Side-chain replacements in a minibinder against an HTH gntR-type domain-containing protein

Target sequence: MNLDFSSEIPIYIQIAQSIEDGILNGILNEDEVIPSTTEISVKFKINPATVAKGFNLLVDEGIIYKRRGVGMFVSSGSKEKLIQKRKDKFYSNYIVSLIEEAKKLNISTADIIEMIRKGE

Starting minibinder, 70 residues: SRRAARRTVSRFMLELASSLLSNTPEDGDPDLRRNAERLTRMYYRRVQRLEANPDGPDDDDEAEEAEYAA

Folding the sequences together gives this model.
Amino acid sequence: MNLDFSSEIPIYIQIAQSIEDGILNGILNEDEVIPSTTEISVKFKINPATVAKGFNLLVDEGIIYKRRGVGMFVSSGSKEKLIQKRKDKFYSNYIVSLIEEAKKLNISTADIIEMIRKGE
Amino acid sequence: SRRAARRTVSRFMLELASSLLSNTPEDGDPDLRRNAERLTRMYYRRVQRLEANPDGPDDDDEAEEAEYAA
């Protein structure tokens, strides 16, 4: 997961990542209301501006939206958008490291493919 | 339904609390760590209750909140 990076991640980014993960995991469904910035701020005793900053990252990306006087909601299409974002990073985050380590260990591409098939 | 919505919110709050606890080092902000730990326990219990009785009433949230408010 986010070993060394997660220990240094600002709180507002952690809030944003938690919402994204909730959408990807199916906990938060599209067009559903999410907990308000006030509810999170009060419950977790986090500065309201910090919580709002995390939410605003996702508003700016179109992942969540505000209905004035009602609350914050998961935007339609957000799960697909987040899946594509994670897929776009999958190669650089995981495959490159896998290939680099395999080269160090003299593991052939054929061996890597065999290992993947065993995990199926 | 309102109980399904409560389950959704509670599962999200559990994940957020757990993530904050995991990402706050032992020598980090002690108030954030202690509060995240408390909320992890409270929302874990709530999620278990709501999942075990998906058609049940909403009769325990206020008492549960008071128990974990300290």
């Amino acid at each position: 997961m986010n070993l060394d990076f997660s220990s240094e991640i600002p709180i507002y980014i952690q809030i944003a990542q938690s919402i994204e993960d909730g959408i990807l995991n199916g906990i938060l469904n599209e067009d559903e209301v999410i907990p308000s910035t006030t509810e999170i701020s009060v419950k977790f005793k986090i500065n309201p501006a910090t919580v709002a900053k995390g939410f605003n990252l996702l508003v700016d990306e179109g992942i969540i939206y505000k209905r004035r006087g009602v609350g914050m909601f998961v935007s339609s299409g957000s799960k697909e958008k987040l899946i594509q974002k994670r897929k776009d990073k999958f190669y650089s985050n995981y495959i490159v490291s896998l290939i680099e380590e395999a080269k160090k260990l003299n593991i052939s591409t054929a061996d890597i493919i065999e290992m993947i098939r065993k995990g199926e | 339904s309102r109980r399904a919505a409560r389950r959704t919110v509670s599962r999200f709050m559990l994940e957020l609390a757990s993530s904050l606890l995991s990402n706050t080092p032992e020598d980090g902000d002690p108030d954030l760590r202690r509060n995240a730990e408390r909320l992890t326990r409270m929302y874990y219990r709530r999620v278990q209750r709501l999942e075990a009785n998906p058609d049940g009433p909403d009769d325990d949230d206020e008492a549960e909140e008071a128990e974990y408010a300290a």

At the start, binder helix 1 laid Phe12, Met13, Leu16 and Ala17 across a largely hydrophobic site that included target Ile19, Leu28, Pro35, Ile40 and Phe44. Helix 2 covered target Lys43 and Phe44, and binder Glu65 in helix 3 formed a salt bridge with that lysine.

All structures and outcomes came from a predictive model, and none was confirmed by experiment. Each variant carried a single binder replacement and was compared with the reference, the best design up to that point. A replacement was kept only if it ranked better.

The replacement p.Arg38Lys, in helix 2, left the ranking about the same. The arginine had sat near the like charge of target Lys45, whereas the lysine made no lasting contact, and binder Glu15 came to rest against target Ile27. Ending that close approach of positive charges brought no evident benefit.

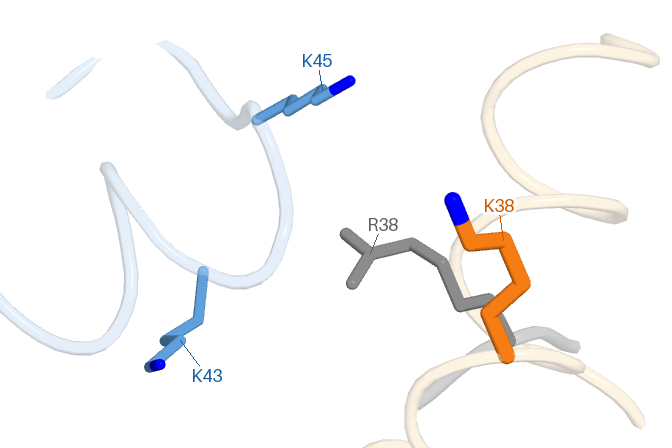
The p.Arg38Lys site with target Lys43 and Lys45, showing the old side chain in gray, the new one in orange and target residues in blue. Each close-up shows one of several predicted models, with close polar atoms joined by dashes; some don't hold up in repeat predictions, and the text doesn't count them.

With p.Asn35Ile, also in helix 2, computed binding went down sharply. The asparagine had hydrogen-bonded to the backbone of target Lys43 and Phe44 and lain against target Phe44 and Lys45. The variant could not be placed reliably on the target. An isoleucine side chain cannot form hydrogen bonds, so the loss of a polar anchor was a plausible cause.

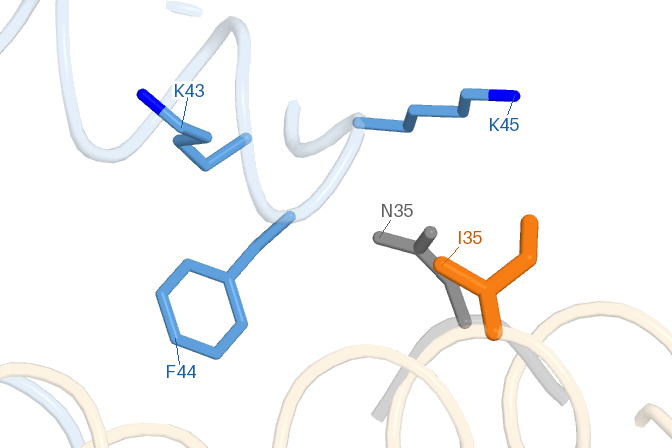
The p.Asn35Ile variant laid onto the earlier design's pose, with target Lys43, Phe44 and Lys45.

In helix 1, p.Thr8Tyr ranked worse. The threonine had only grazed target Ile27, Leu28 and Glu32. The tyrosine settled against target Glu32, while binder Glu15 ended up near target Asp21. Repulsion between those last two acids may have outweighed anything the ring added.

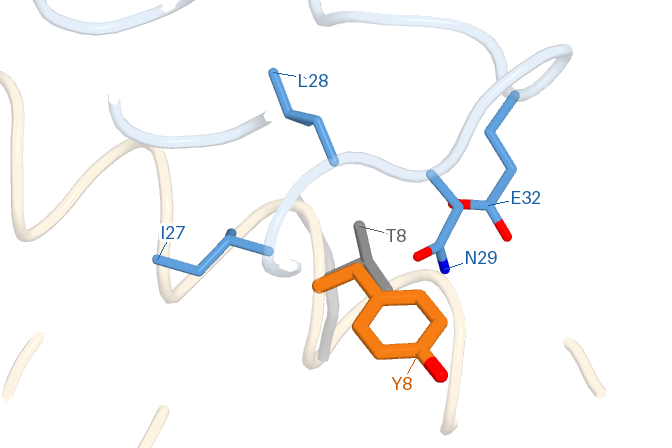
The p.Thr8Tyr site beside target Ile27, Leu28, Asn29 and Glu32.

Computed binding held steady with p.Arg11Ile in helix 1. Both side chains leaned on target Ile27, which suggested that nonpolar carbons were enough for this contact and that the positive charge mattered little.

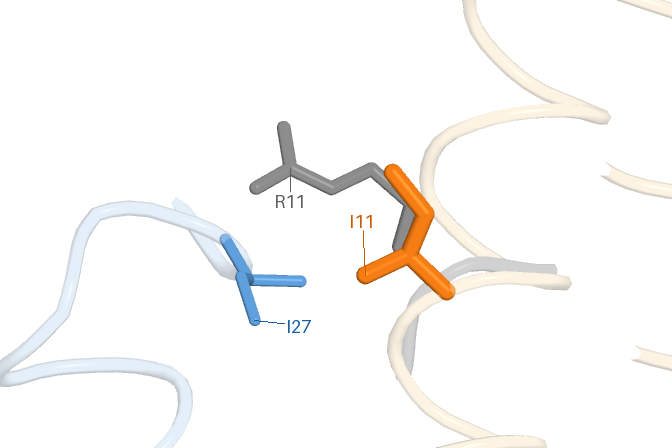
The p.Arg11Ile site beside target Ile27.

The neighbouring replacement p.Phe12Trp ranked worse. The phenylalanine had nestled among target Ser18, Ile19, Leu28 and Pro35. Tryptophan kept those partners, reached target Ile40 and hydrogen-bonded to the side chain and backbone of target Ser18. The added contacts did not explain the decline, although the larger ring may have fitted less comfortably.

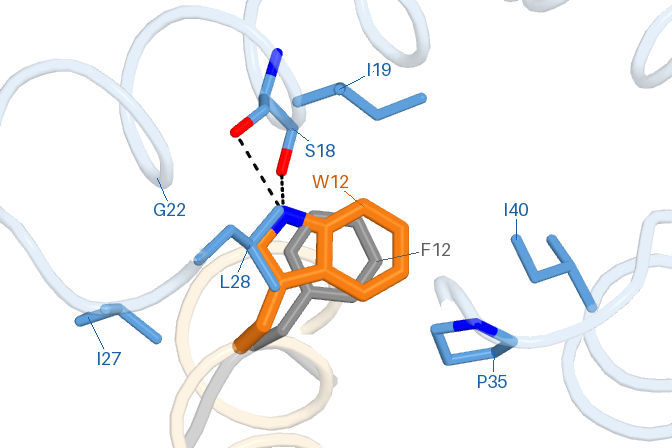
The p.Phe12Trp site among target Ser18, Ile19, Gly22, Ile27, Leu28, Pro35 and Ile40.

For p.Ala17Trp, further along helix 1, the ranking was far worse. The alanine's methyl group had sat directly against target Phe44, and with tryptophan the prediction found no trustworthy arrangement of the complex. There was probably too little room here for so bulky a ring.

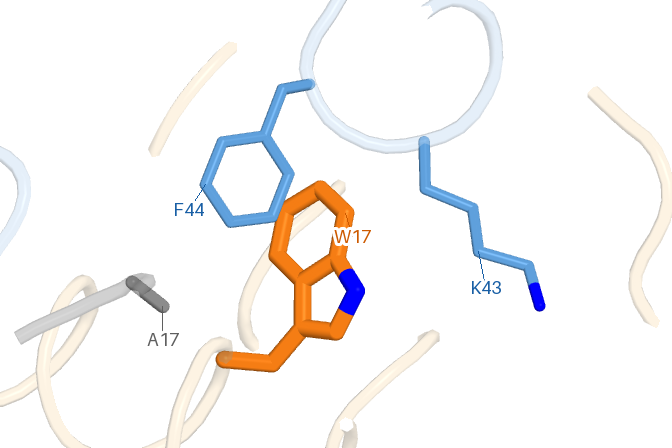
The p.Ala17Trp site with target Lys43 and Phe44.

Computed binding went down with p.Tyr43Asn in helix 2. The tyrosine had only brushed target Lys43, and the shorter asparagine held no stable contact. Binder Asn35 also lost its hydrogen bond to the backbone of target Lys43, so the ring may have helped indirectly by positioning the helix.

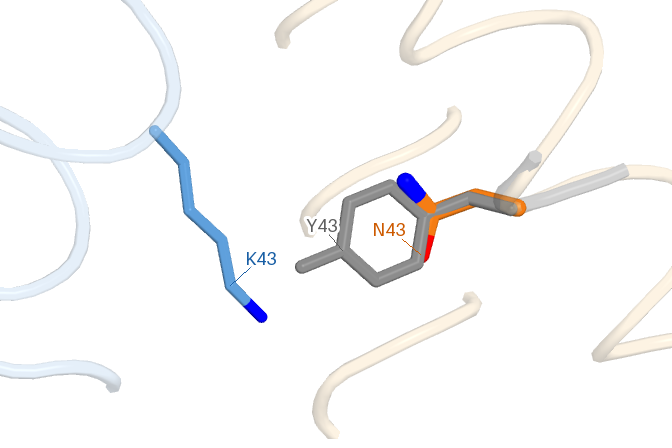
The binder's p.Tyr43Asn site beside target Lys43.

The variant p.Asn23Tyr, in helix 1, ranked worse. The asparagine had hydrogen-bonded to target Gln14, whereas tyrosine lay against target Ile9 and Gln14 without that bond. Binder Glu15 gained contact with target Ile27, but binder Asn35 lost both its hydrogen bond and its packing with target Phe44. The new contacts apparently did not repay those losses.

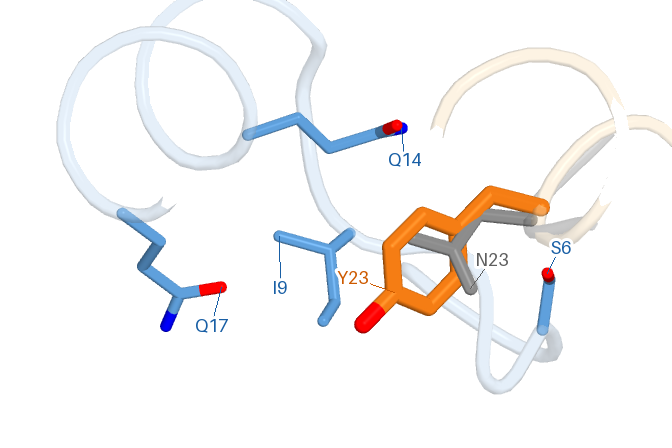
The p.Asn23Tyr site with target Ser6, Ile9, Gln14 and Gln17.

At the same position, p.Asn23Glu sent computed binding down. Glutamate made only glancing contact with target Gln14, and the hydrogen bond was again absent. Taken with the tyrosine result, this suggested that a short hydrogen-bonding side chain suited the spot better than a longer one.

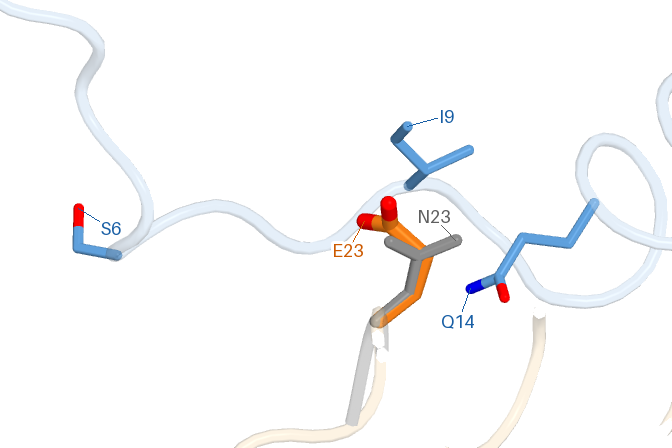
The p.Asn23Glu site with target Ser6, Ile9 and Gln14.

The helix 2 replacement p.Leu32Phe ranked better and became the reference. The leucine had touched target Ile11 and Ile46, while the phenylalanine met target Phe5 and the binder shifted on the site. Binder Thr8, Val9 and Phe12 gained contacts with target Leu28, Ile34 and Met1, respectively. Binder Arg11 drew back from target Ile27, and binder Leu16 left target Ile15 and Ile40. Pairing two aromatic rings may have favored this new seating against the target's N-terminal segment, though the ring contact could not be separated from the wider rearrangement.

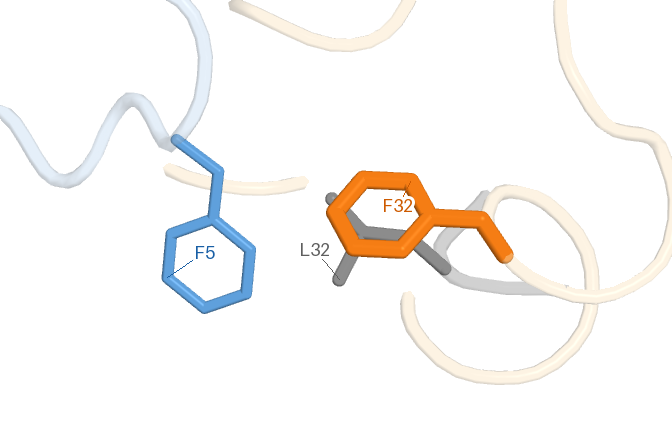
The p.Leu32Phe site with target Phe5, the old binder laid onto the new pose.

On the Phe32 background, p.Arg6Leu in helix 1 ranked worse. Neither side chain engaged the target consistently, yet the binder moved. The contacts just gained by binder Thr8, Val9 and Phe12 disappeared, binder Arg11 and Leu16 returned to target Ile27 and Ile15, and binder Glu15 approached the like charge of target Asp21. This partial reversal probably accounted for the decline, but the contacts did not reveal its cause.

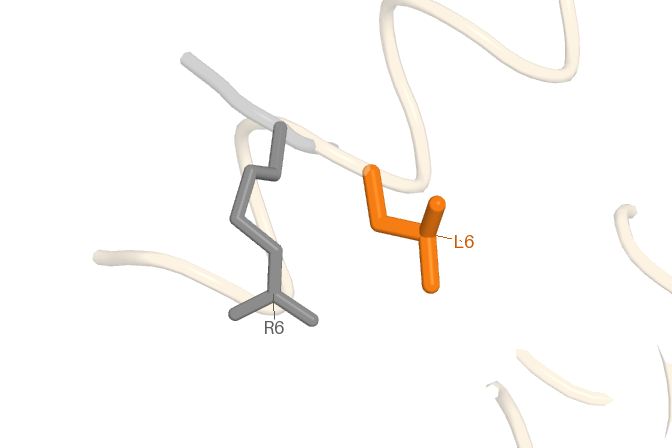
The p.Arg6Leu site, with no target residue close enough to be drawn.

In helix 3, p.Glu64Asp made no appreciable difference to the ranking. Neither acid had a regular partner on the target. Elsewhere, binder Ser19 picked up target Asn2 and binder Val9 let go of target Ile34, an apparently even exchange.

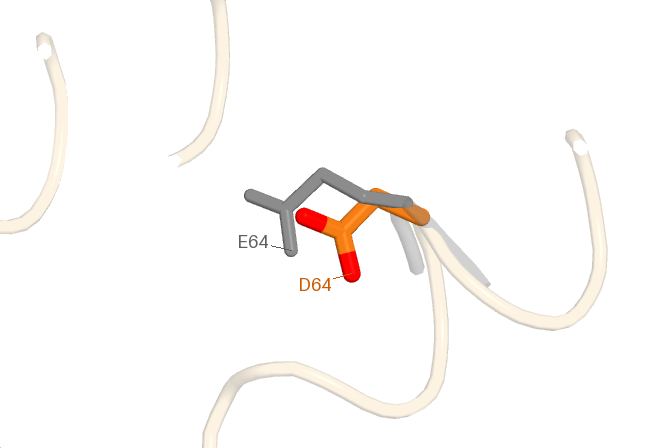
The p.Glu64Asp site, with no target residue near enough to show.

Computed binding was essentially unchanged by p.Tyr68Ala in helix 3. The tyrosine had rested on target Lys43 and hydrogen-bonded to its backbone. Alanine did neither, and binder Leu16 also lost target Met1. These interactions therefore seemed dispensable, however useful they looked in the structure.

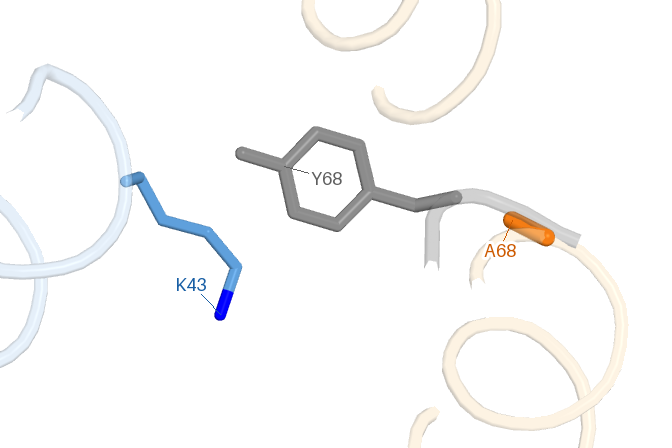
The p.Tyr68Ala site beside target Lys43.

Another replacement there, p.Tyr68Leu, ranked about level with the reference. Leucine stayed against target Lys43 without the hydrogen bond, and binder Thr8 lost target Leu28. As with alanine, the result implied that little depended on this side chain near the binder's C terminus.

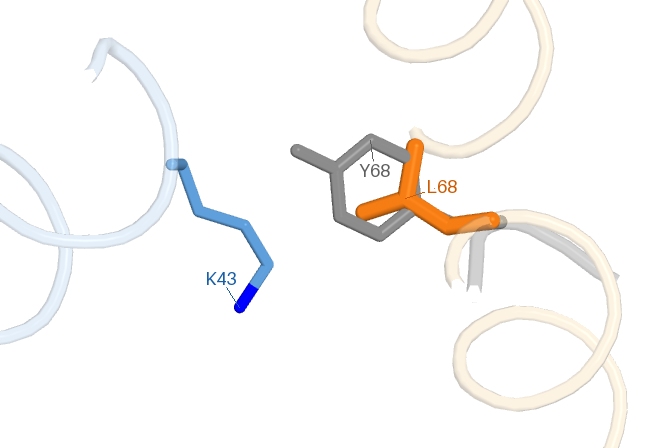
The p.Tyr68Leu site beside target Lys43.

Back in helix 1, p.Asn23Ser left computed binding about where it was. In the shifted pose, the asparagine had hydrogen-bonded to target Asn2 and the backbone of target Leu3, and touched target Asp4. Serine kept the latter two interactions, while binder Leu16 lost target Met1. A small polar group appeared sufficient, although tyrosine and glutamate had been tried in the earlier pose and were not strictly comparable.

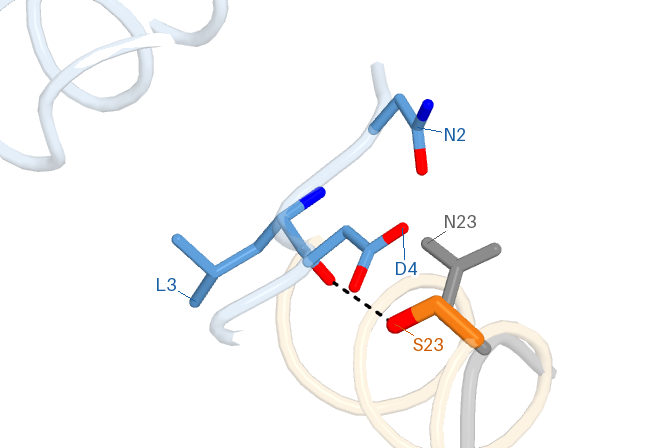
The p.Asn23Ser site with target Asn2, Leu3 and Asp4.

With p.Phe12Ile in helix 1, computed binding went down. The phenylalanine had spanned target Met1, Ser18, Ile19, Gly22, Leu28 and Pro35, but isoleucine reached only target Ile27, Leu28 and Pro35. Binder Thr8 and Arg11 gained target Ile27, while binder Glu15 left target Met1 and Ile27 and neared target Asp21. Since both a smaller and a larger residue had ranked worse, phenylalanine seemed well matched to this pocket.

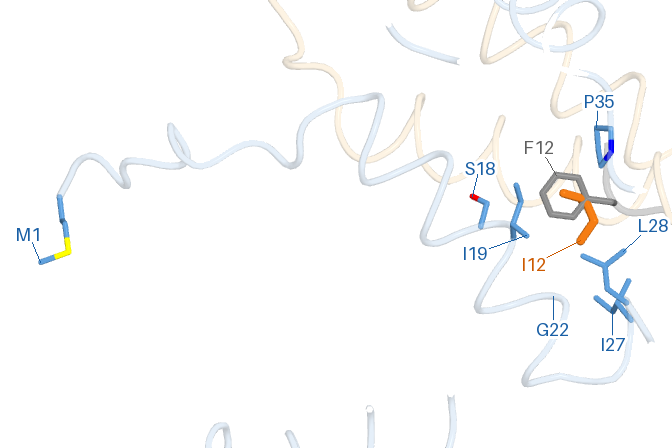
The p.Phe12Ile site among target Met1, Ser18, Ile19, Gly22, Ile27, Leu28 and Pro35.

Computed binding went up with p.Met42Phe in helix 2, and this variant, which also carried Phe32, became the reference. Methionine and phenylalanine both lay against target Lys43. Binder Ser19 gained target Met1, while binder Asn35 and Tyr68 lost their hydrogen bonds to the backbone of target Lys43. A rigid aromatic face may have suited the lysine's long chain and positive charge well enough to outweigh those losses.

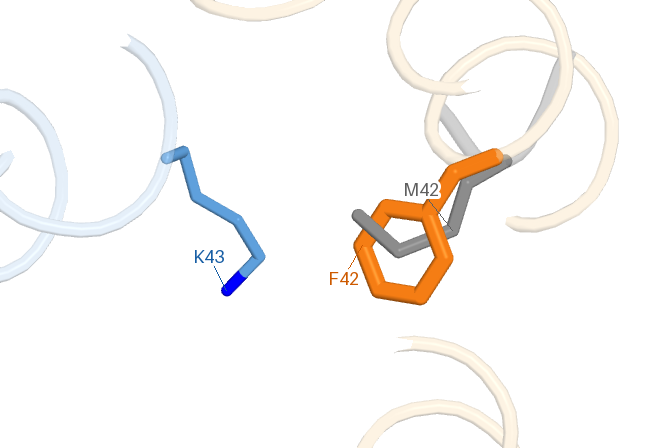
The p.Met42Phe site beside target Lys43.

The helix 1 variant p.Arg11Met ranked about the same as the new reference. Both side chains merely skimmed target Ile27, and binder Ser19 lost target Met1. Together with the earlier isoleucine result, this pointed to a tolerant position at the rim of the interface.

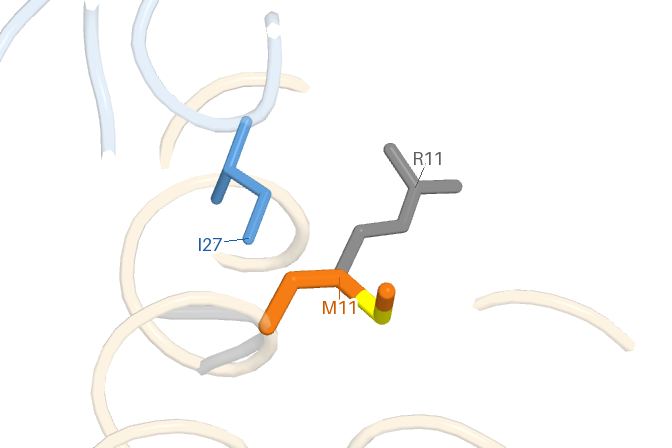
The p.Arg11Met site beside target Ile27.

Nearby, p.Val9Met ranked far worse. The valine had fitted against target Ile34 and Pro35, but methionine kept only the proline, and the binder changed position. Binder Phe12 lost target Met1 and Gly22, and binder Met13 lost target Ile40. Contacts from the starting pose returned, with binder Leu16 on target Ile40 and binder Leu20 and Asn23 on target Gln14. The longer side chain may have pushed helix 1 out of its newer seating.

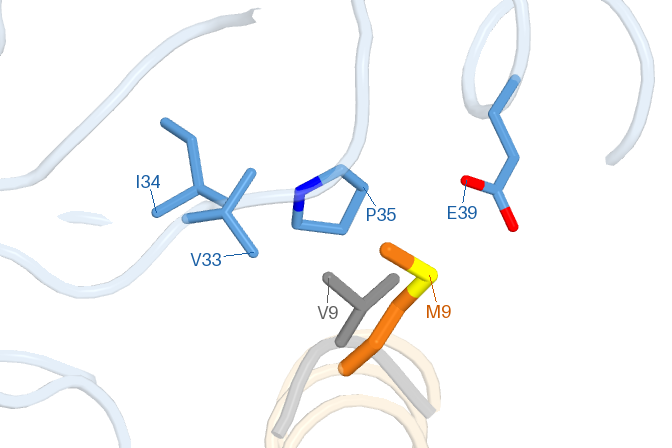
The p.Val9Met site with target Val33, Ile34, Pro35 and Glu39.

The best design overall carried p.Leu32Phe and p.Met42Phe. It ranked far better than the start, and its interface was predicted with confidence.

Final sequence: SRRAARRTVSRFMLELASSLLSNTPEDGDPDFRRNAERLTRFYYRRVQRLEANPDGPDDDDEAEEAEYAA

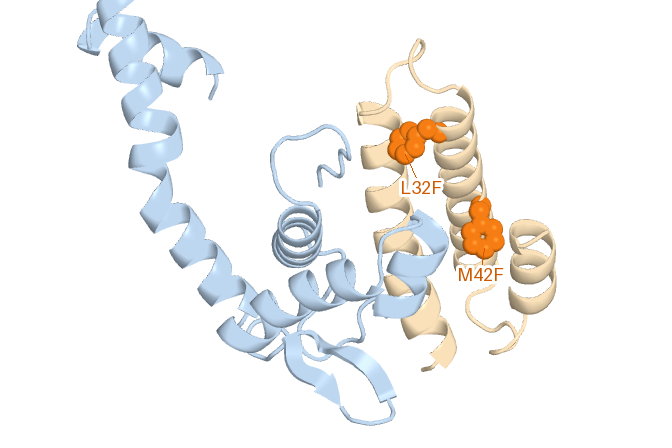
The whole final complex, with the target in pale blue, the binder in pale orange and the side chains that differ from the start as orange spheres.

Against this target, the predictions favored a closely fitted hydrophobic face on binder helix 1. That meant a compact valine at position 9 against target Ile34 and Pro35, phenylalanine at 12 in the pocket around target Ile19 and Leu28, and a small alanine at 17 against target Phe44. Binder Met13, Leu16 and Leu20 completed this face but were never varied. Binder position 23 suited a short polar residue, asparagine or serine, able to bond to the backbone of target Leu3.

On binder helix 2, the predictions favored aromatic rings at position 32, against target Phe5, and at 42, against target Lys43. They also supported keeping binder Tyr43, which in the final design hydrogen-bonded to target Glu39. Binder Asn35 mattered in the starting pose, although it was not among the final contacts. Binder positions 11, 38, 64 and 68 tolerated the replacements tried, without gain.

The changes most strongly disfavored in the binder were longer or bulkier side chains at positions 9 and 17 and isoleucine at 35. The predictions also argued against resizing Phe12, lengthening residue 23, and placing tyrosine at 8 or leucine at 6. Several variants that ranked worse brought binder Glu15 near target Asp21, so that pairing of like charges looked worth avoiding too.